# Changing an antibody against a helix-hairpin-helix domain

The surface this antibody covers is made of short helices and the loops that link them, with several glutamates, a few lysines, some hydrophobic side chains and a glycine-rich turn. It belongs to a helix-hairpin-helix domain-containing protein from Gammaproteobacteria. The structures and binding effects described here, however believable, were computed and not measured.

Target sequence: MKNLLKSLTLAISVLMASFSWASANEVNINTADAVTIAEVLTGVGEAKAKAIIAYRDEHGDFTSIEQLLEVKGIGEGTLNKNEGKIVVK

Starting antibody Fv: VH: EVQLLESGGGLVQPGGSLRLSCAASGFPVEDLEMNWVRQAPGKGLEWVSSIDWDDGETYYADSVKGRFTISRDNSKNTLYLQMNSLRAEDTAVYYCAGLRDDINEHVWGQGTTVTVSS VL: DIQMTQSPSSLSASVGDRVTITCRSSQRNWIFLNWYQQKPGKAPKLLIFVASRLQSGVPSRFRGSGSETDFTLTISGLQPEDSATYYCQQIKVGSWTFGGGTKVEIK

In silico complex, binder last:
Amino acid sequence: MKNLLKSLTLAISVLMASFSWASANEVNINTADAVTIAEVLTGVGEAKAKAIIAYRDEHGDFTSIEQLLEVKGIGEGTLNKNEGKIVVK
Amino acid sequence: EVQLLESGGGLVQPGGSLRLSCAASGFPVEDLEMNWVRQAPGKGLEWVSSIDWDDGETYYADSVKGRFTISRDNSKNTLYLQMNSLRAEDTAVYYCAGLRDDINEHVWGQGTTVTVSS
Amino acid sequence: DIQMTQSPSSLSASVGDRVTITCRSSQRNWIFLNWYQQKPGKAPKLLIFVASRLQSGVPSRFRGSGSETDFTLTISGLQPEDSATYYCQQIKVGSWTFGGGTKVEIK
Repeated sequence: MKNLLKSLTLAISVLMASFSWASANEVNINTADAVTIAEVLTGVGEAKAKAIIAYRDEHGDFTSIEQLLEVKGIGEGTLNKNEGKIVVK
Repeated sequence: EVQLLESGGGLVQPGGSLRLSCAASGFPVEDLEMNWVRQAPGKGLEWVSSIDWDDGETYYADSVKGRFTISRDNSKNTLYLQMNSLRAEDTAVYYCAGLRDDINEHVWGQGTTVTVSS
Repeated sequence: DIQMTQSPSSLSASVGDRVTITCRSSQRNWIFLNWYQQKPGKAPKLLIFVASRLQSGVPSRFRGSGSETDFTLTISGLQPEDSATYYCQQIKVGSWTFGGGTKVEIK
């Protein structure tokens, strides 16, 4: 009984520690869906993520990070907050 | 059109305190990335502090950290810089600058002068 | 800390000249670099953002280029009203850095 409780407490502590890692997520802006974009990119919610997808569907794949400035609601500060998170392939 | 107007500059003794204001018009201050930038006489531009539009996170240059506090009062549409423990090297024109991120609009005020002298 | 080395510190040129101002960052910065023009007694005015994008209302004789650590502002066909001090600015979240400035004078 005591060993099981200690094991469970340690397992919970390890899970909590693992859950608190500093995240440095990347997203491929040309292949990701709106849910993934909104989850990964700071300051990009569902509406902005859908705007990114709509731009991509209309104009083709992005060729550079700064091209995201053409998307409604995406500005310089939003891109700056996401430096290192955006892959353009 | 976003407009910014600084006020509250003046003459203060070393060790003193002063609060600068930046009144915003034409757009909510809480939806702008707001910054204080200063320029000492005959010198270049130096960033002082920022408050983010998204989560209100605040940032400070090392030269002012622990002495200056940036804040905003959304009901007055006004940004503040509380300056404590002032030093001679804090003498400058202080500008507030705003970024409206959704359209990349950059706005600067005309500045307010702070002189720290005995 | 980010260091921004701007050169030259001053230059003198004639109307119609091409002038080049350089800015080097001590840390990699992809595209988040701005250029400002400041005239005496006035607030800085944004010319170029995101390294190469021209701000609305800025004449096309101003051009920004570069990436990562090395950035350039070029003025092609210098005009009398371009007499000013120019600053580069690197933007990172929670850390803004200005270059030391370049004073441009008309001969």

Numbering runs sequentially along each chain. Antibody residues are labelled heavy or light, and all others belong to the target. Each mutant was built from the best design so far, called the working design, and compared with it.

1. Light F32K replaced a CDR-L1 phenylalanine that rested against Leu79 and Asn80. The change was expected to reduce affinity and was dropped. The lysine kept Asn80 and formed a salt bridge with Glu83, but lost Leu79. An exposed ion pair may have been poor compensation for placing a charge beside that hydrophobic side chain.

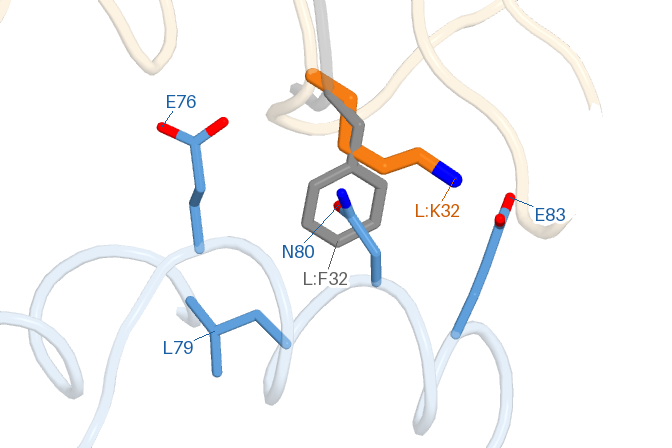
Light F32K near target Glu76, Leu79, Asn80 and Glu83, with the old side chain in gray, the new one in orange and target residues in blue. In every panel, a dashed line is a polar contact in that particular model; only those that persist from model to model count as bonds in the text.

2. Light R53I removed a CDR-L2 arginine that hydrogen-bonded to the Glu66 backbone, lay against Leu69 and paired with Glu70. Predicted affinity hardly moved, and the arginine stayed. Isoleucine only grazed Leu69, and light Ile31 lost contact with Glu66. The arginine's many interactions apparently added little net benefit here.

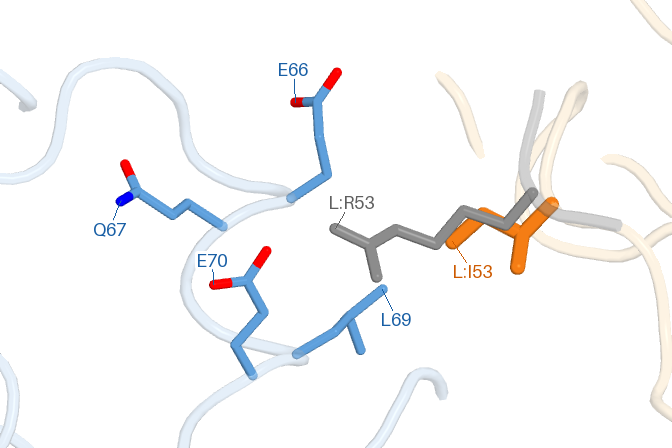
Light R53I beside target Glu66, Gln67, Leu69 and Glu70.

3. Heavy D52N/D101K came together with light N34W. Heavy Asp52 had formed a salt bridge with Lys81, and light Asn34 a hydrogen bond with Glu76. Heavy Asp101, in CDR-H3, bonded to the backbone from Gly75 through Thr78 and to the Thr78 side chain. The mutant was expected to reduce affinity sharply and was discarded. No reliable binding pose emerged. A carboxylate suits the free backbone NH groups at the start of a helix, as lysine does not, so heavy D101K is a plausible culprit, though it was not tested alone.

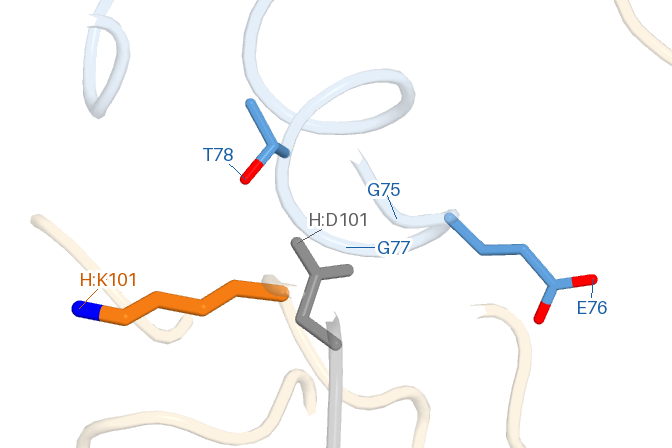
Heavy D101K at target Gly75, Glu76, Gly77 and Thr78.

4. Heavy N104E was combined with light F32Y/V93L. Heavy Asn104 had touched Glu76 and bonded to its backbone, light Phe32 met Leu79 and Asn80, and light Val93 met Asn80 and Lys81. A large predicted loss of affinity left the starting design in place. The complex could not be modelled with confidence. The new glutamate might have repelled Glu76, but the three changes cannot be separated.

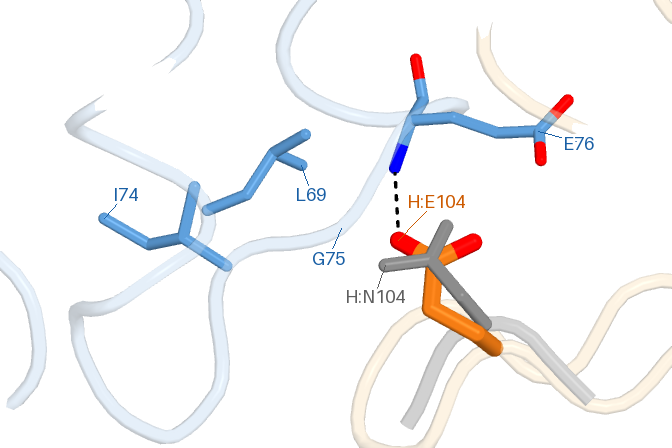
Heavy N104E near target Leu69, Ile74, Gly75 and Glu76.

5. Light W30Y exchanged the CDR-L1 tryptophan lying against Ile65 for a smaller aromatic residue. This was expected to enhance affinity, and the mutant became the working design. Tyrosine held on to Ile65 and added a hydrogen bond to the Glu66 backbone. Light Arg53 traded its own bond to that backbone for a salt bridge with Glu66, while heavy Leu99 and light Phe49 settled against Glu76. The gain may have come from this wider adjustment as much as from the tyrosine itself.

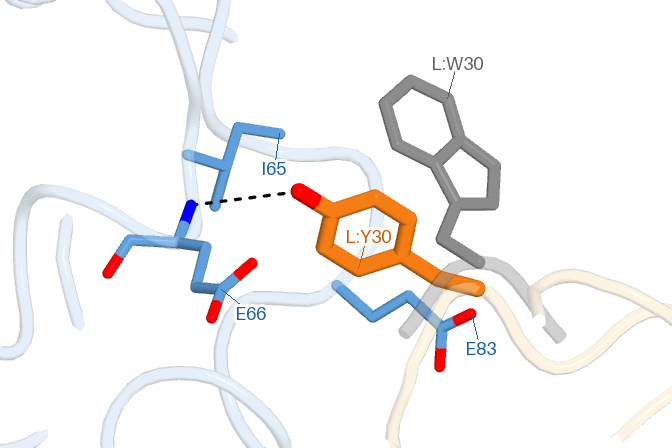
Light W30Y with target Ile65, Glu66 and Glu83.

6. Light R53Y altered the arginine that now bridged Glu66 and Glu70 while touching Leu69. The model pointed to reduced affinity, so arginine was retained. Tyrosine lay against Glu66 and Leu69 and bonded to the Glu66 backbone, and light Asn34 gained a bond to Glu76. However, the arginine's salt bridges disappeared, as did the backbone bond from light Tyr30. Lost charge alone is an unconvincing explanation, since isoleucine had been tolerated, so the cost probably depended on this particular arrangement of neighbours.

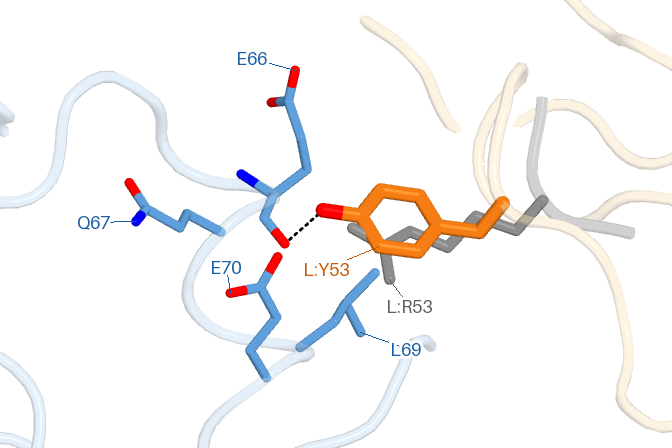
Light R53Y among target Glu66, Gln67, Leu69 and Glu70.

7. Heavy D102E accompanied light F32V/I91K/V93L. Heavy Asp102 had only brushed Gly73, while light Phe32 touched Leu79, Asn80 and Glu83. In CDR-L3, light Ile91 and Val93 bonded to Asn80 through their backbones, and the valine also leaned on Asn80 and Lys81. Together the changes were expected to enhance affinity, and all four were carried forward. The longer heavy Glu102 lay against Gly73 and reached Lys48 to form a salt bridge. Light Val32 touched Glu76 and Asn80, light Lys91 grazed Asn80, and light Leu93 made no lasting contact. Elsewhere, heavy Asp55 paired with Lys81, and light Tyr30 gained Asn80 and Glu83 while losing its Glu66 bond. The new salt bridges may have helped, but no single change can take the credit.

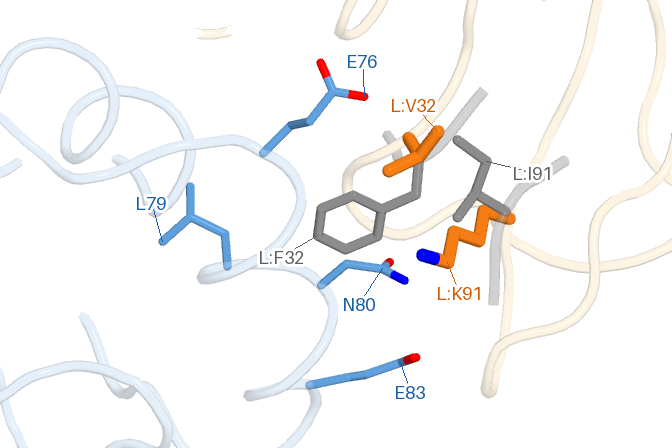
Light F32V/I91K near target Glu76, Leu79, Asn80 and Glu83.

8. Light K92R swapped one positive residue for another at a CDR-L3 salt bridge with Glu83. Affinity was predicted to stay about the same, and the change was not adopted. Arginine preserved the bridge, although heavy Asp55 lost its pairing with Lys81. Either basic side chain seemed able to serve Glu83.

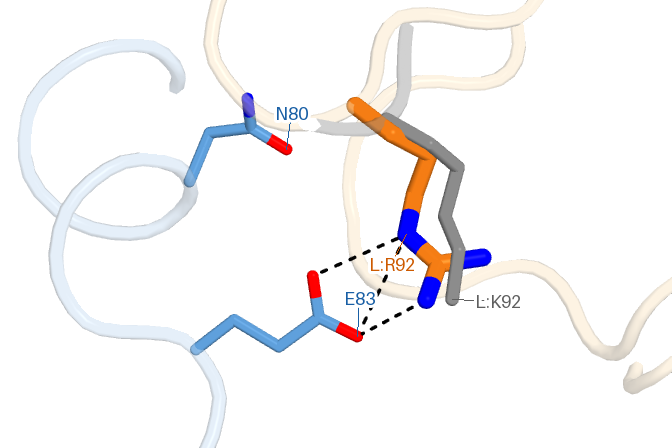
Light K92R beside target Asn80 and Glu83.

9. Light Y30W restored tryptophan where tyrosine now contacted Ile65, Asn80 and Glu83. With essentially no expected effect on affinity, tyrosine remained. The larger ring kept those partners, added Asn82 and bonded to the Leu79 backbone. Meanwhile, light Ile31 exchanged Ile65 and Glu76 for Asn80, and the heavy Asp55 salt bridge was lost. Gains and losses may have cancelled, and tyrosine's earlier advantage evidently depended on its surroundings.

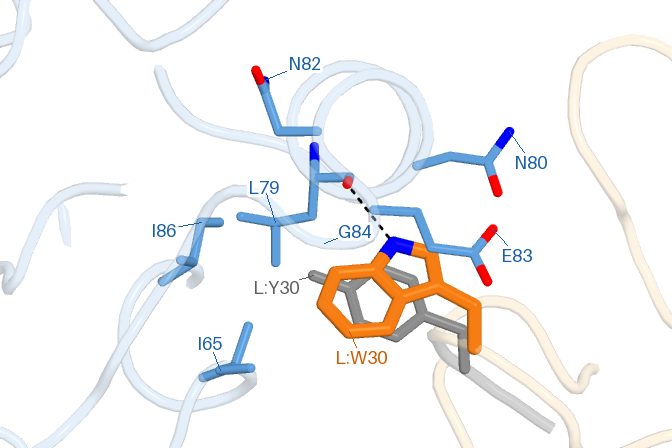
Light Y30W with target Ile65, Leu79, Asn80, Asn82, Glu83, Gly84 and Ile86.

10. Heavy N104G was joined by light N34H/R53N. Heavy Asn104 had bonded to the Glu76 backbone, light Asn34 lay just within reach of Glu76, and light Arg53 engaged Glu66, Leu69 and Glu70. This combination was expected to reduce affinity greatly and was set aside. It yielded no trustworthy pose. Glycine may have loosened CDR-H3 while the other changes disturbed nearby contacts, but the cause is unresolved.

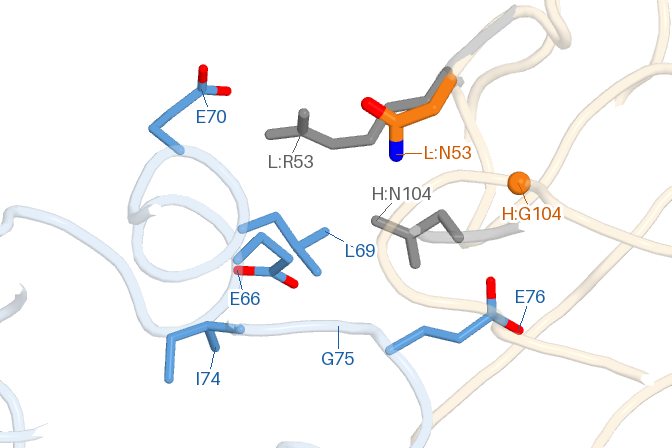
Light R53N and heavy N104G, laid onto the earlier design's pose, near target Glu66, Leu69, Glu70, Ile74, Gly75 and Glu76.

11. Light F49Y added a hydroxyl to a framework residue in marginal contact with Glu76. The prediction was for similar affinity, so phenylalanine stayed. Tyrosine was equally peripheral, and its hydroxyl apparently found no partner on the target. The heavy Asp55 bridge to Lys81 again vanished without evident cost, suggesting that it mattered little.

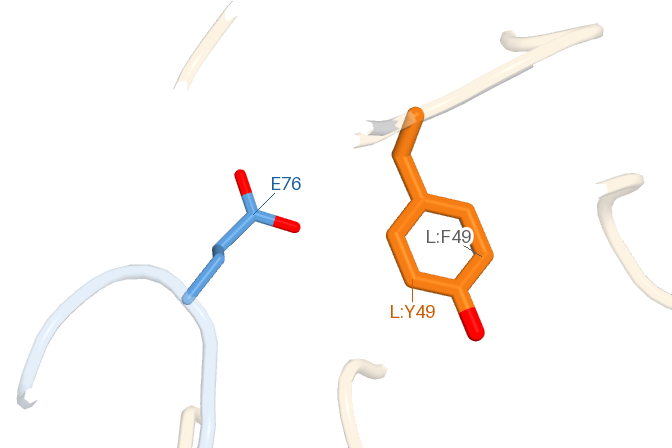
Light F49Y near target Glu76.

12. Heavy D101Y/E102L was paired with light V50I. Heavy Asp101 had capped the helix at Glu76, Gly77 and Thr78, heavy Glu102 met Lys48 and Gly73, and light Val50 touched Leu69. Modelled affinity fell steeply, and none of the changes was kept. No dependable pose was found. Losing both CDR-H3 carboxylates would remove the helix cap and the Lys48 salt bridge at once, a likely explanation, although the bulkier light Ile50 could also have contributed.

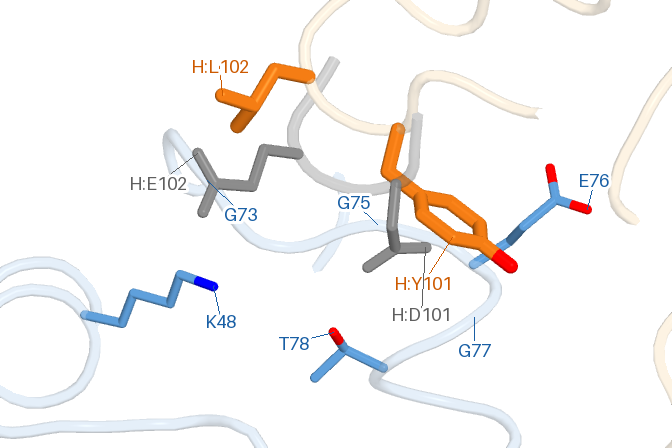
Heavy D101Y/E102L, laid onto the earlier design's pose, with target Lys48, Gly73, Gly75, Glu76, Gly77 and Thr78.

13. Heavy N104H came with light K92R/W96R. Heavy Asn104 had bonded to the Glu76 backbone and light Lys92 paired with Glu83, whereas light Trp96 had no consistent target contact. The mutant was expected to enhance affinity and took over as the working design. Heavy His104 only skimmed Leu69, Ile74 and Gly75. Light Arg92 kept the Glu83 bridge and bonded to Asn80 through its backbone, and light Arg96 also bonded to Asn80. In addition, light Lys91 paired with Glu76 and heavy Asp101 bonded to the Gly75 backbone. A better polar match between CDR-L3 and this acidic face may explain the gain. Light K92R had been neutral alone, which points to the other changes or to the combination.

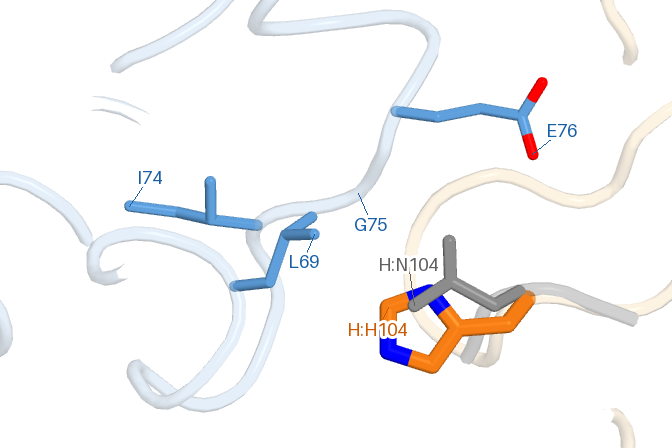
Heavy N104H near target Leu69, Ile74, Gly75 and Glu76.

14. Heavy H106Y was combined with light Y30N/R53Y. Heavy His106 had bonded to Glu76, light Tyr30 rested on Ile65 and Glu83, and light Arg53 contacted Glu66, Leu69 and Glu70. Little difference in affinity was expected, and the working design stood. Heavy Tyr106 kept the Glu76 bond and also lay against that residue, while light Asn30 had no steady partner. Light Tyr53 retained the Glu66 backbone bond and Leu69 contact, and hydrogen-bonded to Glu70. Closer packing around Glu76 and Leu69 may have offset the missing ring at light position 30.

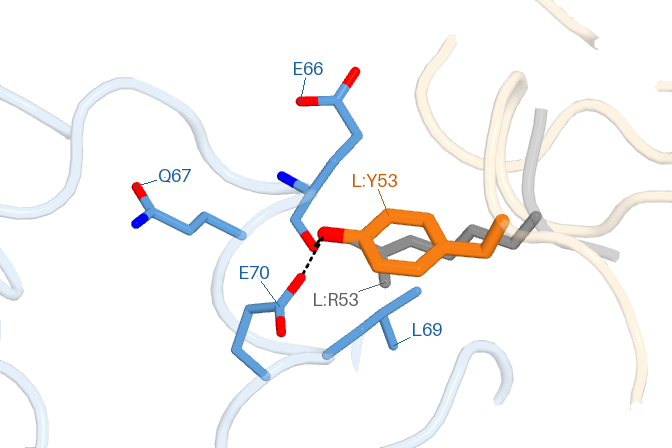
Light R53Y, one change in this mutant, with target Glu66, Gln67, Leu69 and Glu70.

15. Light R53Y was then made alone, replacing the arginine that bonded to the Glu66 backbone, touched Leu69 and bridged to Glu70. Predicted affinity was roughly unchanged, so arginine stayed. Tyrosine reached the same partners, with a hydrogen bond standing in for the salt bridge, and light Val50 gained contact with Glu76. Unlike in mutant 6, there was no Glu66 salt bridge to lose, which may explain the milder result.

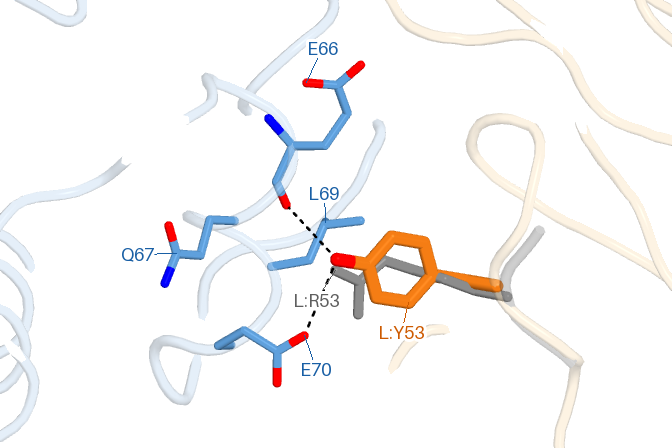
Light R53Y on its own beside target Glu66, Gln67, Leu69 and Glu70.

The best design overall was mutant 13, carrying heavy D102E/N104H and light W30Y/F32V/I91K/K92R/V93L/W96R. Its interface was modelled with confidence, and it was expected to enhance affinity greatly over the starting antibody.

Final antibody Fv: VH: EVQLLESGGGLVQPGGSLRLSCAASGFPVEDLEMNWVRQAPGKGLEWVSSIDWDDGETYYADSVKGRFTISRDNSKNTLYLQMNSLRAEDTAVYYCAGLRDEIHEHVWGQGTTVTVSS VL: DIQMTQSPSSLSASVGDRVTITCRSSQRNYIVLNWYQQKPGKAPKLLIFVASRLQSGVPSRFRGSGSETDFTLTISGLQPEDSATYYCQQKRLGSRTFGGGTKVEIK

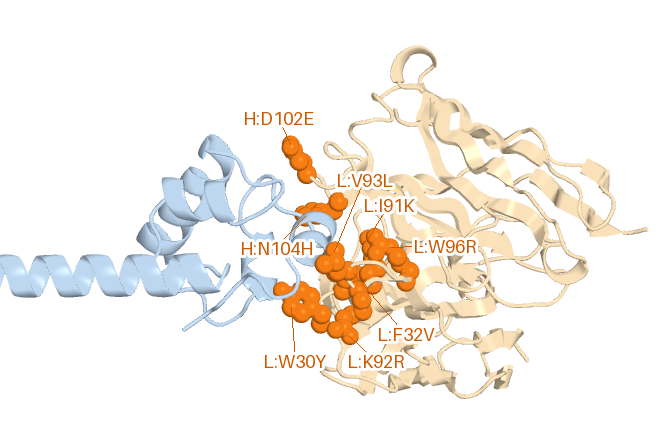
The whole final complex, with the target in pale blue, the antibody in pale orange and side chains that differ from the start as orange spheres.

For this target, the predictions favor a heavy chain that offers carboxylates: Asp101 to cap the backbone from Gly75 to Thr78, and Glu102 to reach Lys48. Heavy Trp53 and Asp52 cover Lys81, with the tryptophan also resting on Gly77. Glu76 is met by hydrogen-bond donors at heavy 106 and light 34 and by light Lys91. The rest of CDR-L3 supplies a basic residue at light 92 for Glu83 and Arg96 for Asn80.

Hydrophobic light Ile31 and Val50 cover Ile65, Leu69 and Leu79. Light 30 and 53 allow more variety, depending on their neighbours, though tyrosine and arginine, respectively, are reasonable defaults. The predictions argue against lysine at light 32, where phenylalanine and valine were accommodated. They also suggest caution about replacing heavy Asp101 or putting glutamate or glycine at heavy 104, although those changes were only seen in combinations.